Editing a nanobody against a Lactobacillus antitoxin

The target is the antitoxin subunit of a toxin-antitoxin system from Lactobacillus, or possibly one domain of it.

Target sequence: MTESIKTPTVAETINDEYLQPLGLSTTDLAQAIHVPAARIKDILHGSQEITADISLRLAKFFGVSDAYFLNLQSDIDLRDAKKHLSRDLSAIKPFTEVQAKNKESLN

Starting nanobody: EVQLVESGGGVVQPGGSLRLSCVASRIIFDMDTMAWYRQTPGNQRDWLATIRSSGRTNYADSVKGRFTVSRDNAKNTVYLQMNSLRPEDTALYYCRDQDDGYWGQGTLVTVSS

Modelled complex:
């Protein structure tokens, strides 16, 4: 029952928040940032990740900070990874807990 | 080379419904993101709705809840179901291949009291 999850990918965010309101196609974007259309199409379909190179080009074109799109991708990736790793992560103790127990046992 | 043909426009009373169709002439349709736009005289084309190859959709706030985009990949066709139509919905409606940037010729929808 996950059909109503509305967590867009970074690619969906670029398309829905930038391209479509501005009337730009994927090919228009590719031409504007001087990247082959096939590469931008792969990114916007979610089959390739945004690299630093692409983030810089998008930032220049849309007038945002250099790392804006790369950071957005990272935030979404972390959110998704936390969902899949929740059990594994709960088994990891912070170093400070491990260190505190070691110090306590020396006494 | 890729042609998009919209149909289904016409005259309808406020509160009425209309279903638009957009047929693509080439078979690359099923991988592309498709969109609907509309245009009133003297204005830019406004985005309305998007449907991805996966079937995921998104809508402009002005039409959310009233318009539904769908696709039939076997027929290379995208639909726009328009309900609860208002006079402000009067416009020329365009289908667009969002990936390649191709536009159809448009189909006119008139909502008159």
């Amino acid at each position: 029952m996950t059909e109503s999850i509305k967590t867009p990918t970074v690619a969906e965010t670029i398309n829905d928040e930038y391209l479509q309101p501005l009337g730009l196609s994927t090919t228009d974007l590719a031409q504007a940032i001087h990247v082959p259309a096939a590469r931008i199409k792969d990114i916007l379909h979610g089959s390739q990740e945004i690299t630093a190179d692409i983030s810089l080009r998008l930032a220049k074109f849309f007038g945002v900070s250099d790392a804006y799109f790369l950071n957005l991708q990272s935030d979404i990736d972390l959110r998704d990874a936390k969902k899949h790793l929740s059990r594994d992560l709960s088994a990891i103790k912070p170093f400070t807990e491990v260190q505190a127990k070691n110090k306590e046992s020396l006494n | 080379e890729v042609q998009l043909v919209e149909s289904g426009g016409g005259v309808v009373q406020p509160g009425g419904s209309l279903r638009l169709s957009c047929v693509a002439s080439r078979i690359i349709f099923d991988m592309d993101t498709m969109a609907w736009y509309r245009q009133t005289p003297g204005n830019q084309r406004d985005w309305l709705a998007t449907i991805r190859s996966s079937g995921r959709t998104n809508y402009a706030d002005s039409v959310k809840g009233r318009f539904t985009v769908s696709r039939d990949n076997a027929k290379n066709t995208v639909y726009l179901q328009m309900n609860s139509l208002r006079p402000e919905d009067t416009a020329l409606y365009y289908c667009r291949d969002q990936d390649d940037g191709y536009w159809g010729q448009g189909t006119l929808v008139t909502v008159s009291s």

Numbering runs sequentially along each chain, not by an antibody scheme. The site on the target includes helix residues E12, N15, D16, Q20, T26, T27, K41, L44 and H45, along with the loop from G23 to S25. The nanobody's CDR2 faces E12, D16 and Q20, while its CDR3 runs along T26 and T27. All structures and binding changes here are computer predictions, not measurements.

The starting nanobody is the current lead until a mutant outranks it. How is binding affected by D32W, R56K and N58L? Positively, in the prediction, and all three are carried forward. In CDR1, position 32 trades a salt bridge with target K41 for aromatic packing on target H45. In CDR2, K56 keeps the salt bridge to target E12, while L58 rests against target D16 without the old hydrogen bond. No single edit can claim the gain.

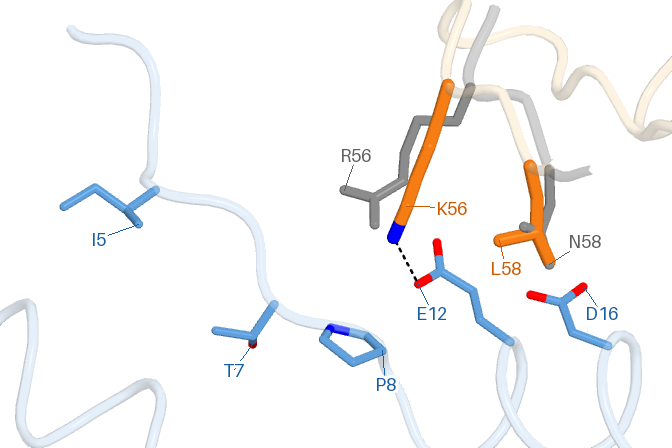
R56K and N58L near target E12 and D16, with old side chains gray, new ones orange and target residues blue. Only one of the repeated predictions is pictured each time, with dashes for its possible hydrogen bonds; the text counts only contacts that most of the models share.

Suppose we introduce T50E: what happens to binding? Predicted binding falls sharply, and no reliable pose emerges. T50, in CDR2, hydrogen-bonds to target Q20 and packs against it. Glutamate brings a negative charge near target D16, so repulsion is a likely cause.

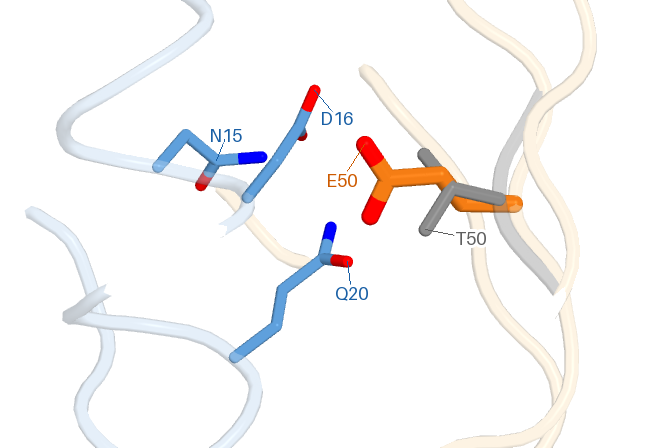
T50E laid onto the earlier pose, near target N15, D16 and Q20.

Do A35L, D99T and D100H improve affinity? No, predicted affinity drops steeply, leaving the pose uncertain. A35 in CDR1 only grazes target Q20, but the CDR3 aspartates do much more. D99 hydrogen-bonds to target T26, T27 and H45, and D100 bonds to target T27 and pairs with target K41. Losing both acids may be the main cost, though the larger L35 could contribute.

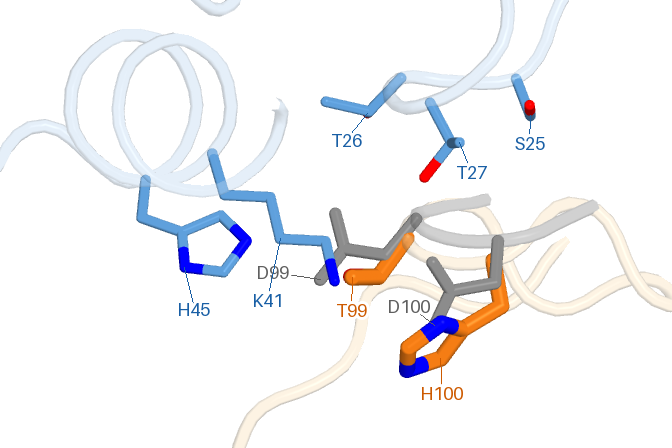
D99T and D100H laid onto the earlier pose, near target T26, T27, K41 and H45.

Is the D99N mutant a stronger or weaker binder than the current lead? Much weaker, by prediction, with no dependable pose. Asparagine keeps the shape but loses the charge and turns one hydrogen-bond acceptor into a donor. The pocket formed by target T26, K41 and H45 seems to need the carboxylate itself.

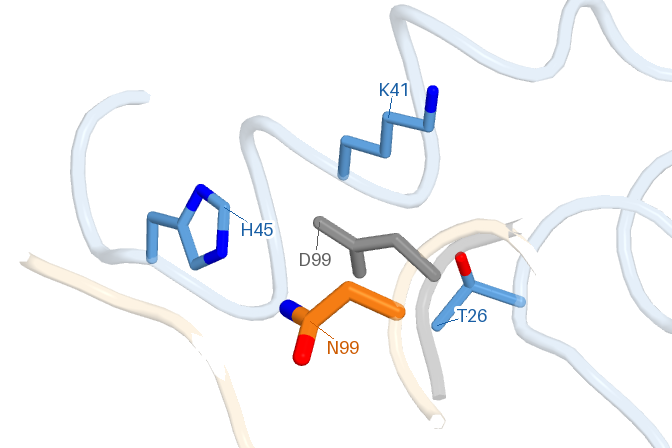
D99N beside target T26, K41 and H45.

Is the mutant with W32D and K56R a stronger binder? No, it is predicted to be far weaker and cannot be placed with confidence. These reversions remove the tryptophan from target H45 and restore arginine opposite target E12. Since the positive charge survives, the missing ring is the likelier culprit.

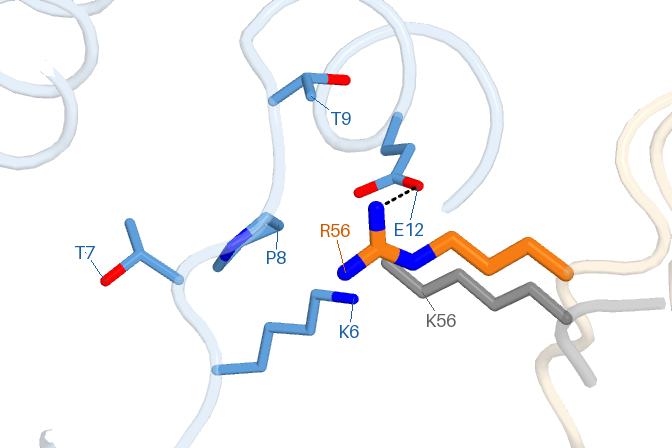
K56R near target K6, T7, P8 and E12.

What do W32D, T33S and Q98F do to binding? They hurt it badly in the model, and the pose becomes unreliable. The ring on target H45 goes again, while T33 in CDR1 has little contact to lose. Q98 in CDR3 hydrogen-bonds to target N15 and the backbone of target L24, which a phenylalanine side chain cannot do. The blame cannot be divided.

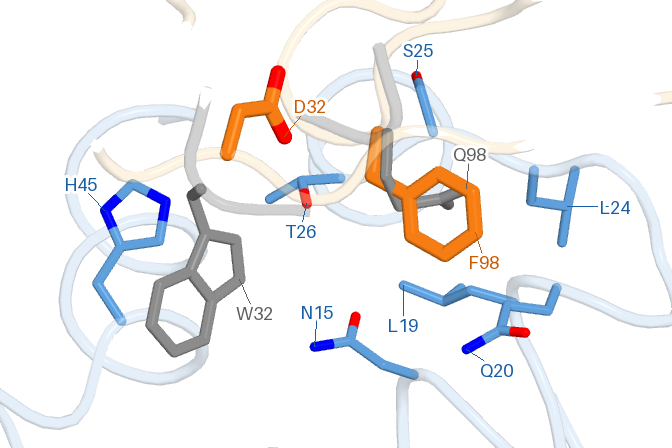
Q98F and W32D near target N15, L24, T26 and H45.

What happens if we introduce R96L? Predicted binding decreases, without a trustworthy pose. R96 in CDR3 donates a hydrogen bond to the backbone of target G23. Leucine has no side-chain donor, which may explain the loss.

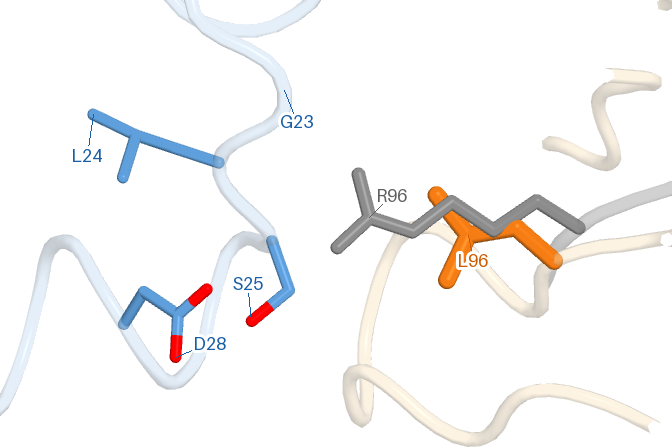
R96L near target G23, L24, S25 and D28.

Does affinity improve with D30Y and K56T? No, computed affinity drops, and the pose is in doubt. D30 in CDR1 only brushes target H45, whereas K56 forms a salt bridge with target E12. Short, neutral threonine cannot replace that bridge, although the tyrosine may also matter.

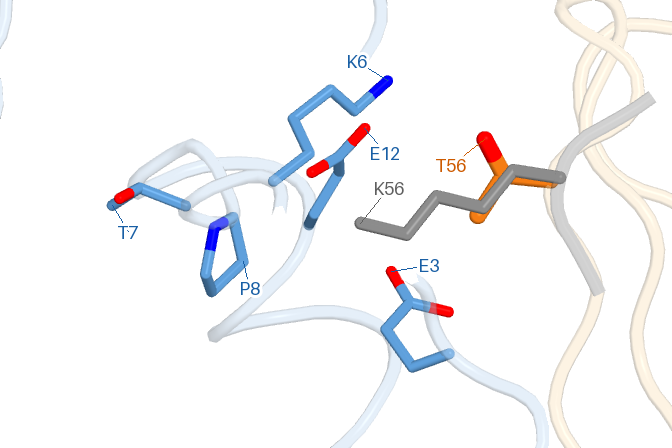
K56T near target K6, P8 and E12.

Do W32D, K56R and L58I make a stronger or weaker binder? A far weaker one, as modelled, with no settled pose. The first two edits have already fared badly together. Putting a beta-branched isoleucine where leucine packs on target D16 does not rescue them, and its own effect stays hidden.

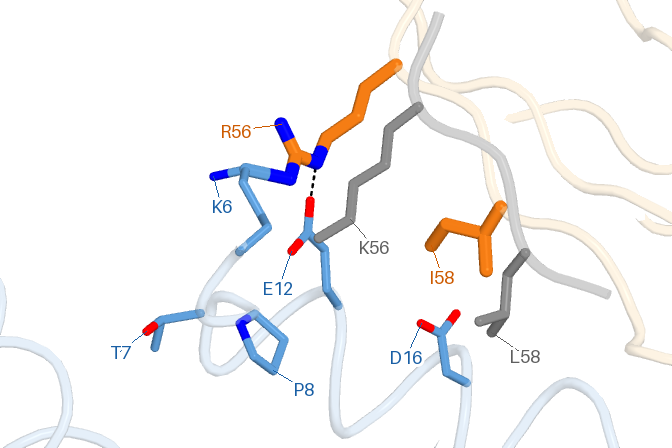
K56R and L58I near target E12 and D16.

Is the Q98S mutant stronger than the current lead? No, the prediction is much weaker and gives no credible pose. Serine could keep the backbone-to-backbone bond with target T26, but is probably too short to reach target N15 and L24 as glutamine does.

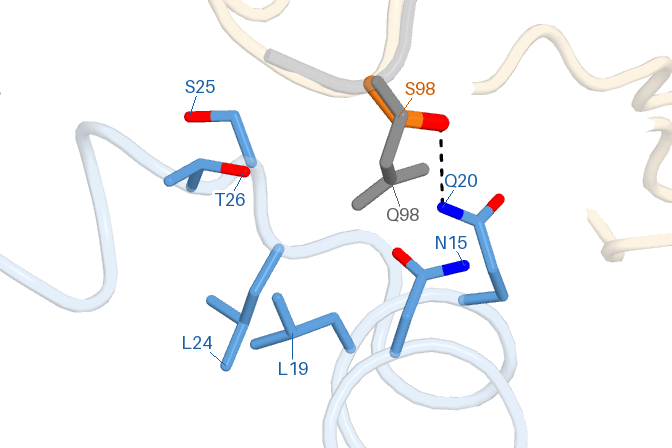
Q98S near target N15, L24 and T26.

How is binding affected by T33E and R96W? Negatively, the model suggests, and it finds no firm pose. Arginine's bond to target G23 is given up again, this time for a bulky ring. Glutamate replaces a threonine that lightly touches target N15 and Q20, adding acid near an already acidic helix. Either edit could be responsible.

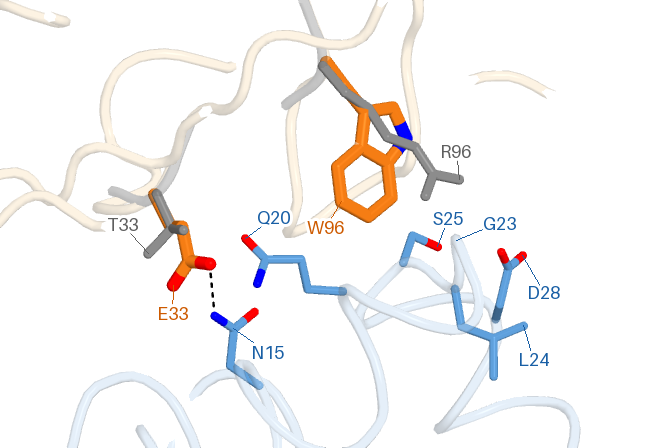
R96W and T33E near target N15, Q20, G23 and D28.

Suppose we introduce W32D and T33Y: what happens? Predicted binding increases, and this mutant becomes the current lead. Where threonine hardly reaches the target, Y33 packs on target N15, L44 and H45 and hydrogen-bonds to the L44 backbone. D32 still touches target H45. Every earlier mutant with W32D fares badly, so the new ring plausibly makes up for the lost one.

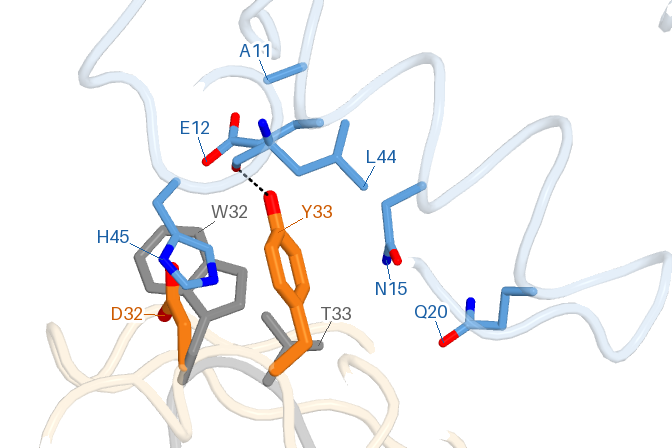
T33Y and W32D near target N15, L44 and H45.

Does T50R improve affinity? Yes, predicted affinity improves greatly, and the edit is kept. A hydrogen bond to target Q20 gives way to a salt bridge with target D16. The binder's R52 also gains a bond to the target H45 backbone, while its Y33 leaves H45 and its W47 loses a bond to Q20. Together with T50E, this suggests that the acidic helix favors a positive charge here.

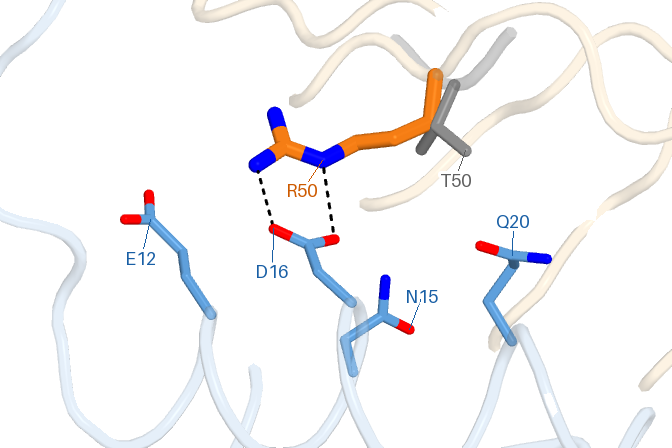
T50R near target E12, N15, D16 and Q20.

Is the K56R mutant stronger or weaker? Neither: it is predicted to be about on par, so K56 stays. Arginine retains the salt bridge to target E12 and adds a bond to the target T7 backbone, but also approaches the positive target K6. These effects may cancel.

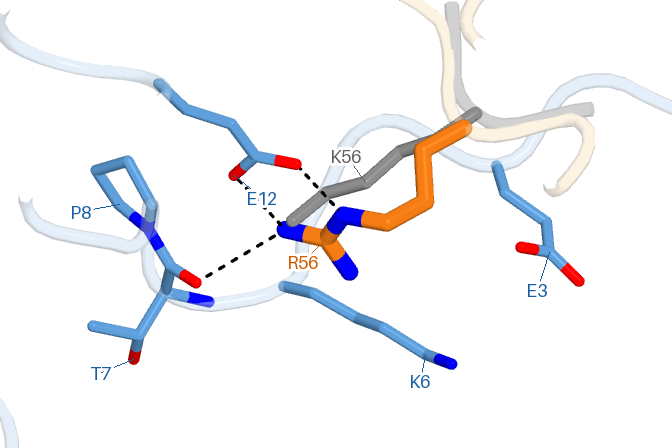
K56R near target K6, T7 and E12.

Do R50K and K56E give a stronger binder? No, a far weaker one in the model. K50 still forms a salt bridge with target D16, but E56 turns attraction to target E12 into a meeting of like charges. The binder's R52 also loses its packing on target E12 and its bond to target L44. The charge reversal is the likely cause, though R50K is not tested alone.

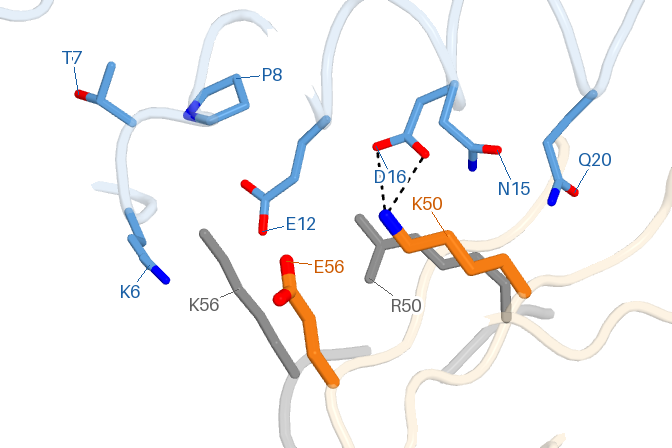
K56E and R50K near target E12 and D16.

How does Y33I affect binding? For the worse, by prediction. Isoleucine only skims target N15 and Q20, giving up tyrosine's packing and its bond to target L44. The binder's R52 loses contacts with target E12 and L44, and new contacts with target Q20 apparently do not compensate.

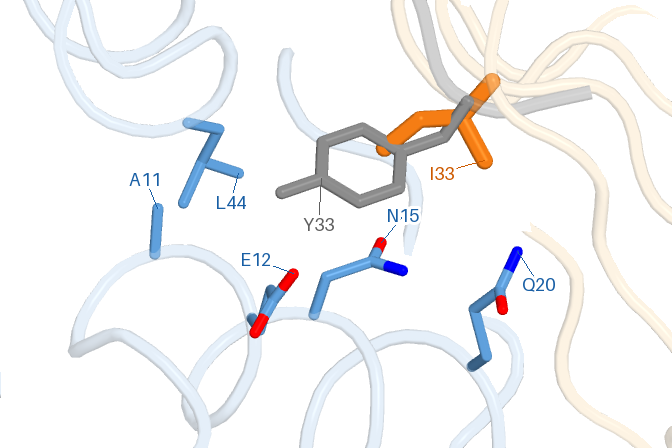
Y33I near target N15, Q20 and L44.

What happens with Y33F and D100S? Computed binding decreases. F33 packs on target E12 and N15 but lacks the hydroxyl to bond with target L44. S100 loses both the bond to target T27 and the salt bridge to target K41, which the binder's D30 takes up instead. Either loss could explain the decline.

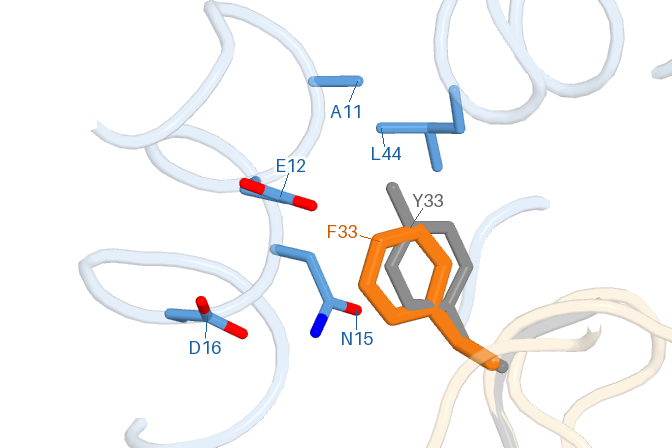
Y33F near target E12, N15 and L44.

Do R50T, K56R and Q98Y improve affinity? No, predicted affinity drops heavily, and no convincing pose remains. K56R alone is neutral, so suspicion falls on the lost salt bridge to target D16 and on the bulky tyrosine at 98, where the backbone pairs with target T26.

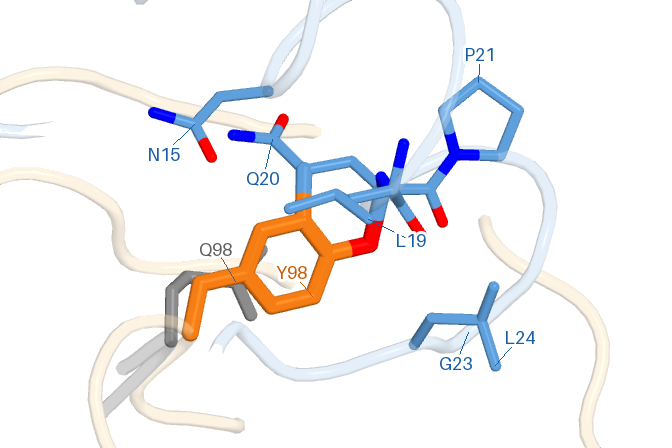
Q98Y near target N15, Q20 and L24.

The best design overall is the lead established by T50R. It differs from the start by T33Y, T50R, R56K and N58L, and is predicted to bind far better, with a confidently modelled interface.

Final sequence: EVQLVESGGGVVQPGGSLRLSCVASRIIFDMDYMAWYRQTPGNQRDWLARIRSSGKTLYADSVKGRFTVSRDNAKNTVYLQMNSLRPEDTALYYCRDQDDGYWGQGTLVTVSS

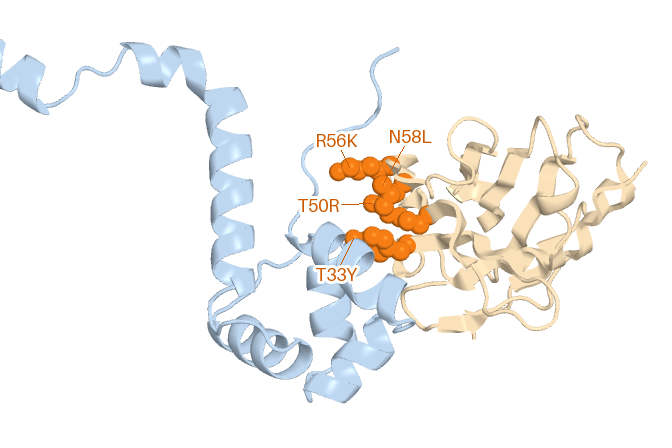
The final complex, with the target pale blue, the binder pale orange and side chains that differ from the start as orange spheres.

The predictions favor a positively charged CDR2 against the target's acidic helix: arginine at 50 for target D16, with R52 and either lysine or arginine at 56 for target E12. Leucine at 58 packs on target D16, though its benefit is never isolated. In CDR1 they favor tyrosine at 33, whose ring and hydroxyl suit target N15 and L44. In CDR3 they favor keeping Q98 and D99 along target T26, T27 and H45, and probably D100 for target K41 and arginine at 96. They argue against acids at 50 or 56, neutralizing D99, shortening Q98, and leaving both 32 and 33 without an aromatic ring.